The target is a putative eukaryotic glutaredoxin.

Target sequence: MSVKSFVDNEIATNKVVLFGKSYCPHCKKAKEAFASIDVTPKVIELDEREDCSDIQDYLGQLTGARSVPRVFVNGKFIGGGDDTVAKVKSGEFKTLVQA

Starting nanobody, numbered sequentially along its chain: QVQLQESGGGLVQAGGSLRLSCAASGSDFRFIYMGWYRQAPGKEREFVAGIKRFGGASYADSVKGRFTISRDNAKNTVYLQMNSLKPEDTAVYYCAVSPPGGFFGFGLDPSEYDYWGQGTQVTVSS

Co-folded model of the target and the binder:
Amino acid sequence: MSVKSFVDNEIATNKVVLFGKSYCPHCKKAKEAFASIDVTPKVIELDEREDCSDIQDYLGQLTGARSVPRVFVNGKFIGGGDDTVAKVKSGEFKTLVQA
Amino acid sequence: QVQLQESGGGLVQAGGSLRLSCAASGSDFRFIYMGWYRQAPGKEREFVAGIKRFGGASYADSVKGRFTISRDNAKNTVYLQMNSLKPEDTAVYYCAVSPPGGFFGFGLDPSEYDYWGQGTQVTVSS
Repeated sequence: MSVKSFVDNEIATNKVVLFGKSYCPHCKKAKEAFASIDVTPKVIELDEREDCSDIQDYLGQLTGARSVPRVFVNGKFIGGGDDTVAKVKSGEFKTLVQA
Repeated sequence: QVQLQESGGGLVQAGGSLRLSCAASGSDFRFIYMGWYRQAPGKEREFVAGIKRFGGASYADSVKGRFTISRDNAKNTVYLQMNSLKPEDTAVYYCAVSPPGGFFGFGLDPSEYDYWGQGTQVTVSS
């Protein structure tokens, strides 16, 4: 399965997806924010994959940055770690999930 | 490359029905938004109906209760059943789709759609 097909499929079949790395502090903050509102994202730990760099390249094309986390809701990009935390704190994230 | 092909347009008397179809080919995309827009002469393109992969359908107020959007994900096809047609529905109807990824939106703004069809003419006579 190509990197594009894999990423597109994960985004299209899971309401909330987080592409991250297992030791990333911003990823941890985003996961904690999700837990605080009882949201369980599909988490893909790129550092545990052989195609990590290829996936980051494709995410860079989709979102404008290779950095993690990259968070998708209902098939569309909503931000990285800081954006996600802000959206959870403001209550906006629940609206995005329901949209 | 994604190609969209609309069909089902034509001439119909007021009160009649038409069913538009739009088939996507040229890729294995799992589209997130699929929708229909229309443009009458001298007017701006306007939203008619949209359907989301994770959500339901949305309709412009002017068509609620008369039009029904549906999608067949296996065939990458979106449909618009148009009932109780009025002369005001006369326009070129465009289908549009949005693939996975990209920035979040609500599927209502034309800029949220990456691929557009050529359009099919619907003419409703009084």

All structures and binding changes here are computed predictions, and none has been checked by experiment.

Nanobody residue F106 rests against the target's A99. What does F106W do? Predicted binding is weaker, and the starting design remains the running best. The mutant has no reliable bound structure, perhaps because tryptophan's double ring is too large for this spot.

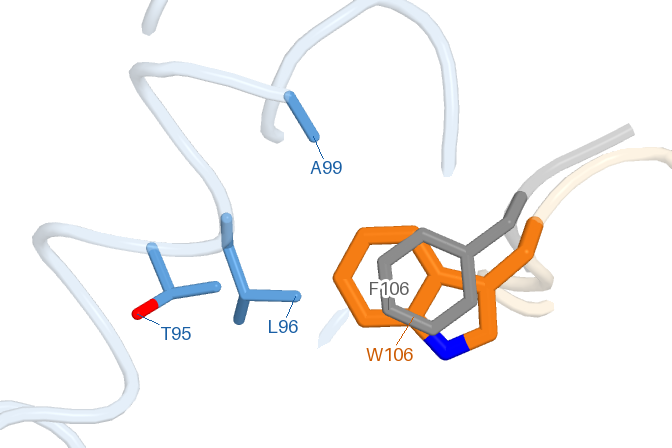
F106W near target T95, L96 and A99, with the old side chain gray, the new one orange and target residues blue. Each close-up shows one of several predicted models, with close polar atoms joined by dashes; the discussion ignores those that don't recur across predictions.

F29 makes no lasting target contact, while G101 hydrogen-bonds through its backbone to target G75 and K76. How does F29L with G101L fare? The pair is computed to be strongly unfavorable, with no dependable binding position. Leucine may distort a turn that needs glycine, though F29L could also contribute.

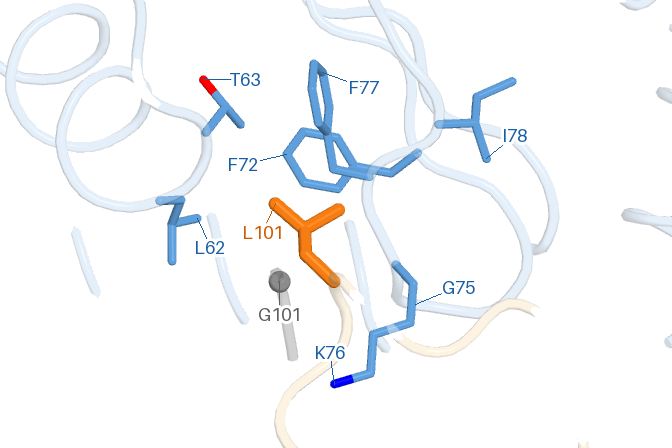
G101L overlaid on the earlier design's pose, near target G75, K76 and F77.

What about I32V with F106Y, where I32 touches target A12, G75 and K76, and F106 touches target A99? Predicted binding is stronger, and both substitutions enter the running best. V32 meets target A12 and N74, and Y106 keeps the A99 contact, while the binder's F54 loses target A12 and N74. These conservative changes may improve the fit, but neither can be credited alone.

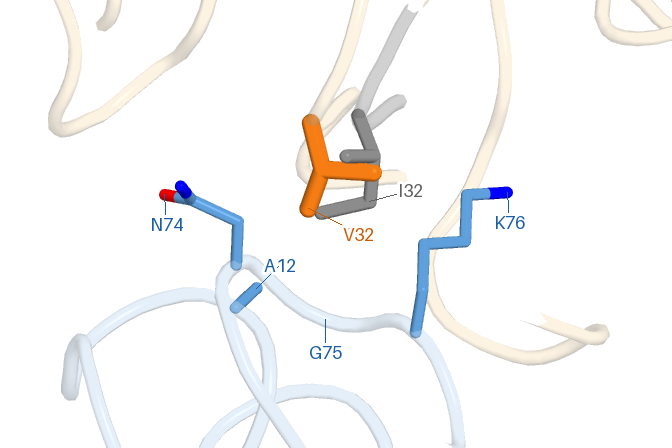
I32V beside target A12, N74, G75 and K76.

R30 now hydrogen-bonds to target N9 and touches target T13. What follows from R30I? The predicted effect is positive, so I30 is carried forward. It lies against target A12, while the binder's F54 gains a backbone hydrogen bond to target N74 and Y106 reaches target L96. A compact nonpolar side chain may suit this helix surface better than flexible, charged arginine.

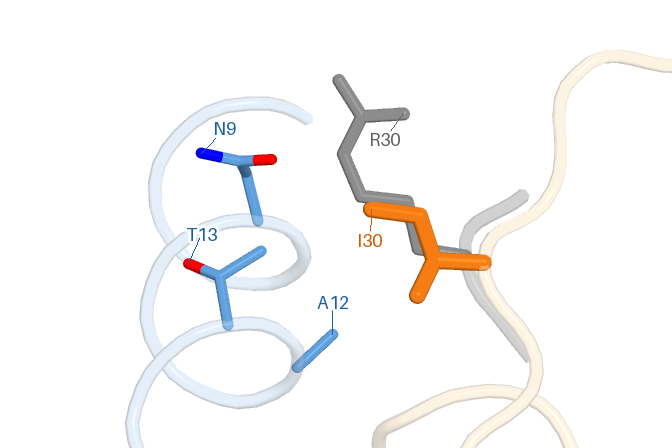
R30I beside target N9, A12 and T13.

K52 contacts target N74, and Y106 contacts target L96 and A99. Do K52L and Y106L together help or hurt? Predicted binding is much weaker, and the mutant cannot be placed with confidence. Losing either lysine's polar tip or tyrosine's flat ring could be responsible.

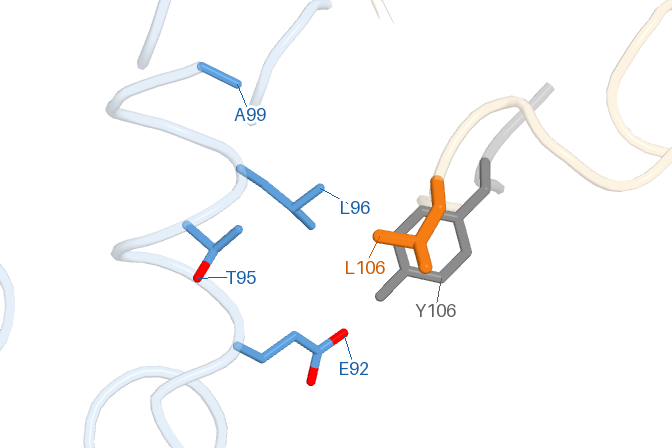
Y106L near target E92, T95, L96 and A99.

F54 lies against target T13, N14 and K15, with its backbone bonded to target N74, while A57 has no steady partner. What happens with F54L and A57T? This mutant is computed to be favorable and becomes the running best. L54 keeps the packing without the hydrogen bond, and T57 stays out of steady contact. Elsewhere, I30 shifts from target A12 to N9, R53 trades its hydrogen bond to target A12 for packing, V32 loses target N74, and F104 gains target V73. Leucine may let the loops settle differently, although its effect is not isolated.

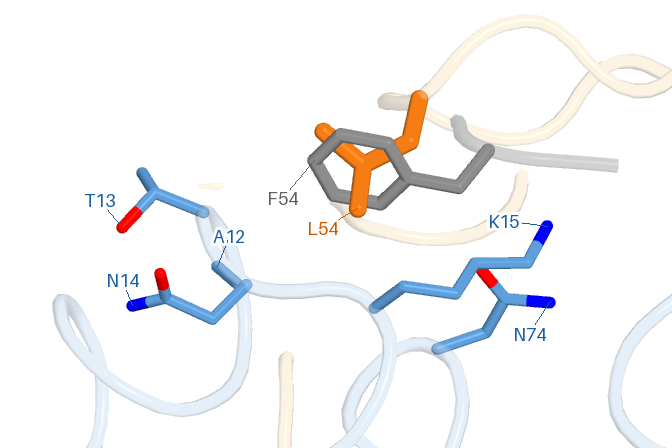
F54L beside target T13, N14, K15 and N74.

F104 nestles among target V73, K76, I78 and L96 and shares a backbone hydrogen bond with target F77. What does F104Y change? The predicted effect is negative, so F104 stays. Tyrosine keeps those contacts, though I30 loses target N9. The likely cost is placing a hydroxyl, which prefers water or a bonding partner, in mostly nonpolar surroundings.

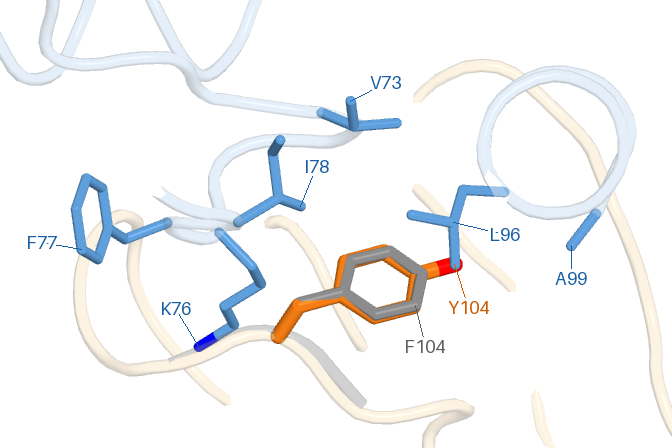
F104Y among target V73, K76, I78 and L96.

How does L54P with Y106M compare, given that L54 touches target T13, N14 and K15, and Y106 touches target T95, L96 and A99? Predicted binding is far weaker, and no trustworthy complex emerges. Proline may bend CDR2 out of shape, or methionine may replace the ring poorly.

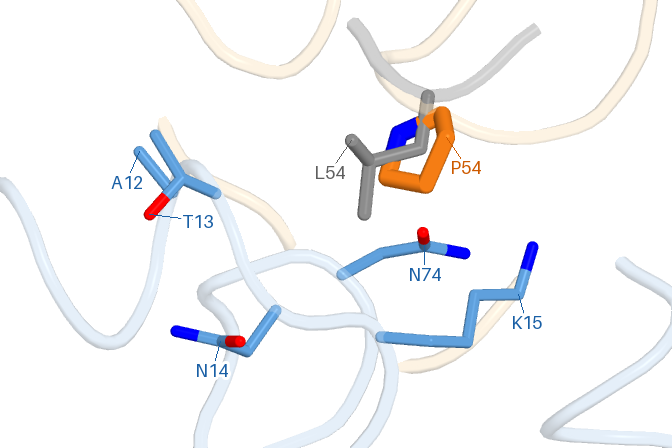
L54P overlaid on the earlier design's pose, near target T13, N14 and K15.

V32 touches target A12, and G102 pairs its backbone with that of target F77. What comes of V32Y with G102M? The combination is computed to be highly unfavorable, leaving the bound arrangement uncertain. Both substitutions add bulk, which plausibly keeps the two backbones apart.

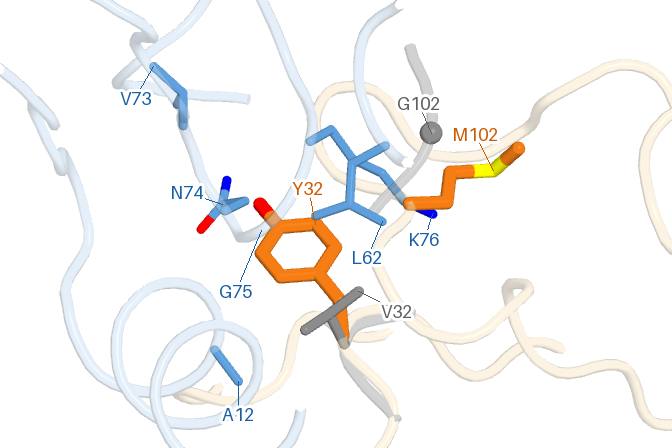
V32Y and G102M overlaid on the earlier design's pose, near target A12, L62 and G75.

R53 leans on target A12, and Y106 on target T95, L96 and A99. What is the result of R53F with Y106H? The predicted effect is strongly negative. No convincing pose is available to explain it, but histidine's smaller, more polar ring or the loss of arginine's charge might matter.

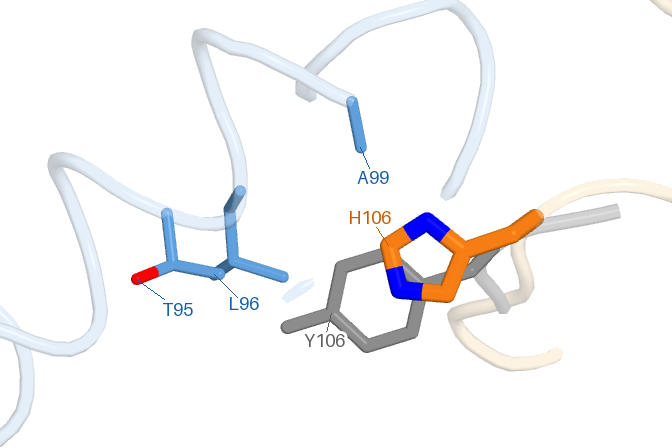
Y106H beside target T95, L96 and A99.

The backbones of P99 and G101 hydrogen-bond to target K76, and G101 also bonds to target G75. How do P99A and G101A fare together? Predicted binding is much weaker, with no well-defined docking. Alanine has the backbone groups for these bonds, so the loop probably depends on proline's rigidity, glycine's freedom, or both.

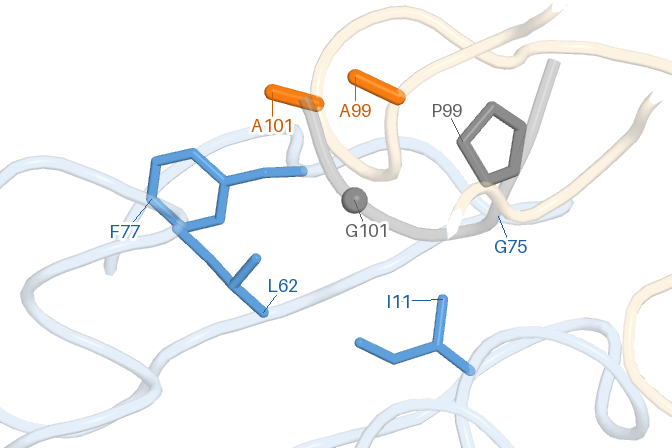
P99A and G101A near target I11, L62, G75 and F77.

Y33 lies against target K76, and L54 against target T13, N14 and K15. What about Y33T with L54I? The pair is computed to be very unfavorable, and its placement is unreliable. Threonine may be too short to reach the lysine, or isoleucine's branch may crowd the CDR2 backbone.

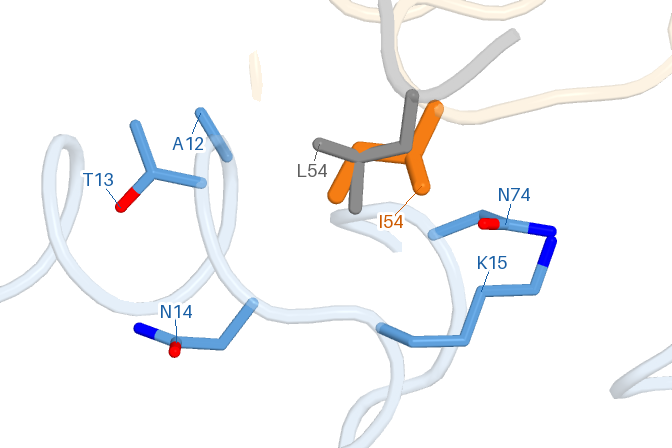
L54I beside target T13, N14 and K15.

E112, in CDR3, has no regular contact with the target. Does E112D matter? Predicted binding is essentially unchanged, and the running best keeps E112. Aspartate also stays clear of the target and carries the same charge, which likely explains the result.

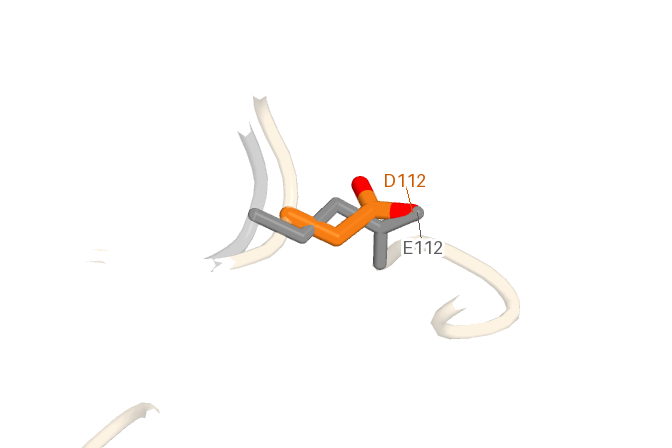
E112D, with no target residue close enough to draw.

K52 touches target N74 and A99, while P100 sits against target D8 and I11. What do K52R and P100F do? Their predicted effect is large and negative, with no credible bound structure. Phenylalanine may crowd the target's helix while removing proline's constraint, though arginine could share the blame.

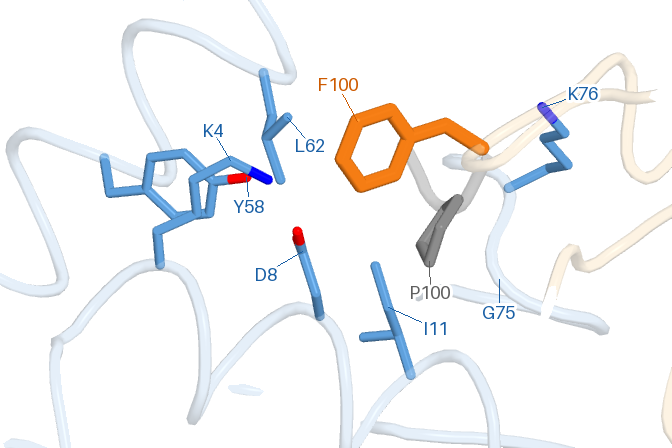
P100F overlaid on the earlier design's pose, near target D8, I11, Y58 and L62.

The rings of Y33 and F103 rest on target K76 and F77, respectively. How does Y33A with F103K turn out? Predicted binding is far weaker, and the complex is poorly defined. Removing both rings probably sacrifices packing, and the new lysine could be repelled by target K76.

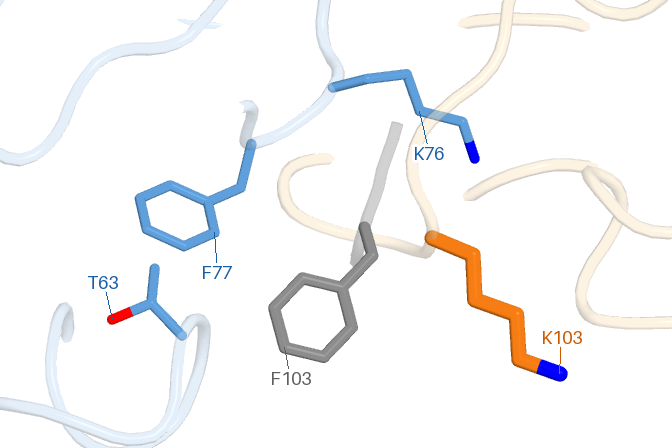
F103K near target T63, K76 and F77.

S98 hydrogen-bonds to target K76, while F104 contacts target V73, K76, I78 and L96 and pairs backbones with target F77. What follows from S98E with F104L? This mutant is computed to be strongly unfavorable and has no reliable pose. Glutamate could attract the lysine but may be too long here, and leucine may underfill the space left by the ring.

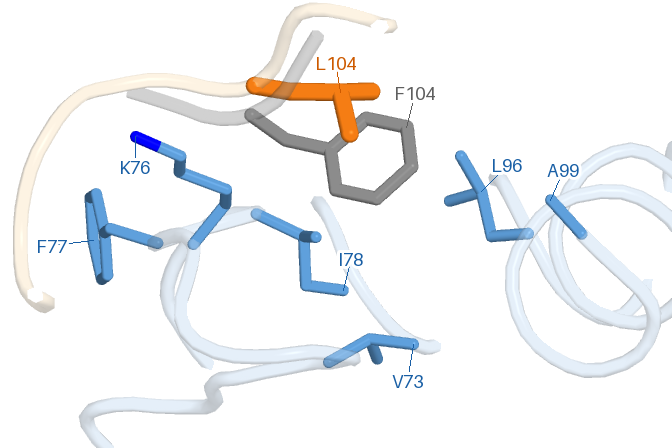
F104L among target V73, K76, I78 and L96.

With Y33 on target K76 and F103 on target F77, what happens under Y33W and F103W? The predicted effect is sharply negative. Yet both contacts persist, W33 adds a hydrogen bond to the backbone of target N74, and V32 gains target G75. The contacts do not explain this loss.

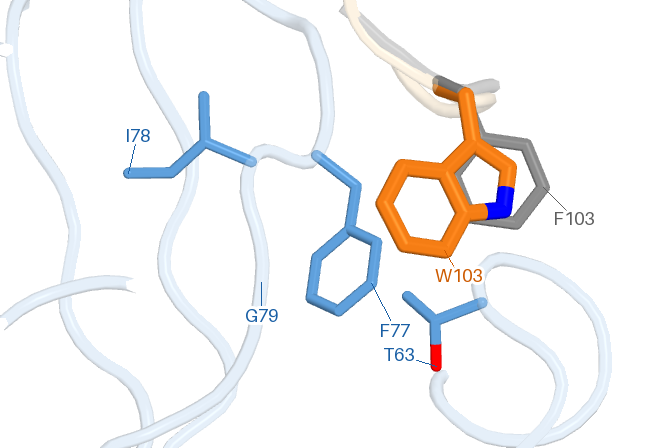
F103W near target T63, F77, I78 and G79.

What does F103N do alone, replacing the ring that meets target F77? Predicted binding is much weaker. N103 only grazes target K76 and F77, suggesting that a small polar side chain cannot stand in for ring-against-ring packing.

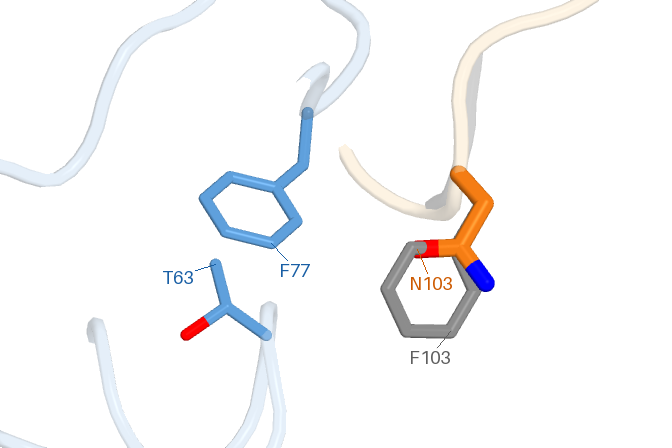
F103N beside target T63 and F77.

I30 touches target N9, and Y33 touches target K76. How does I30V with Y33L fare? The pair is computed to be highly unfavorable. V30 merely brushes target A12, and L33 has no steady contact, so both side chains may be too small to reach their partners.

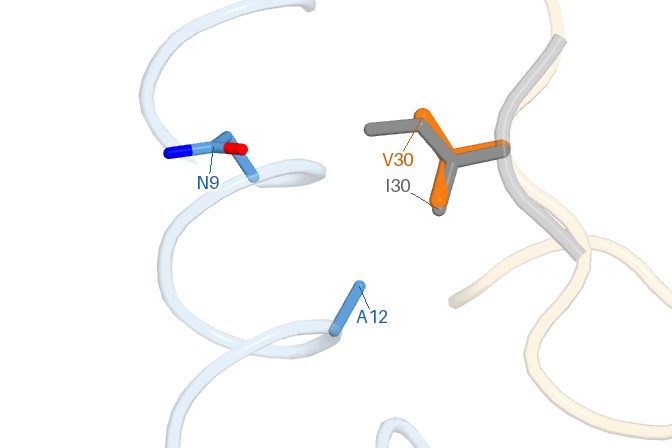
I30V beside target N9 and A12.

The best design overall carries R30I, I32V, F54L, A57T and F106Y. Its predicted binding is far stronger than that of the starting nanobody, and its interface is modelled with moderate confidence.

Final sequence: QVQLQESGGGLVQAGGSLRLSCAASGSDFIFVYMGWYRQAPGKEREFVAGIKRLGGTSYADSVKGRFTISRDNAKNTVYLQMNSLKPEDTAVYYCAVSPPGGFFGYGLDPSEYDYWGQGTQVTVSS

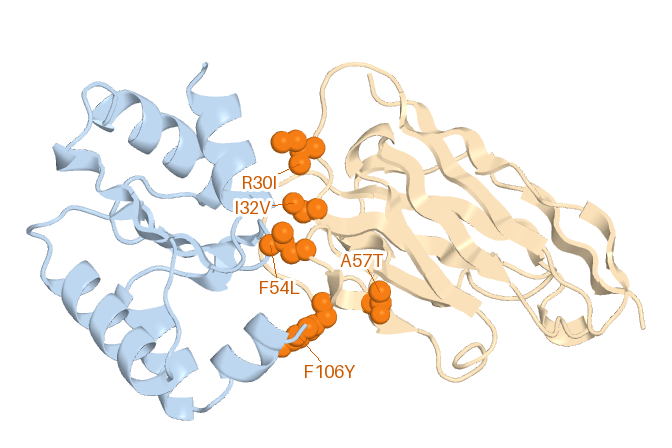
The final complex, with the target pale blue, the binder pale orange and side chains that differ from the start as orange spheres.

The predictions favor a binder whose CDR3 backbone hydrogen-bonds along target G75, K76 and F77, with S98, P99, P100, G101 and G102 preserved. Single substitutions support phenylalanine at binder position 103, against target F77, and at 104, in the nonpolar patch around target V73, I78 and L96. Position 106 appears to suit a single six-membered ring against the target's C-terminal end.

Around this core, the predictions favor aliphatic I30, V32 and L54 along the target's N9 to K15 stretch, with Y33 on target K76 and the binder's K52 and R53 retained. Of these, only position 30 is tested alone.

The predictions argue against asparagine at 103, an added hydroxyl at 104 and tryptophan at 106. Paired substitutions also caution, less specifically, against replacing Y33 or altering the prolines and glycines at positions 99 to 102.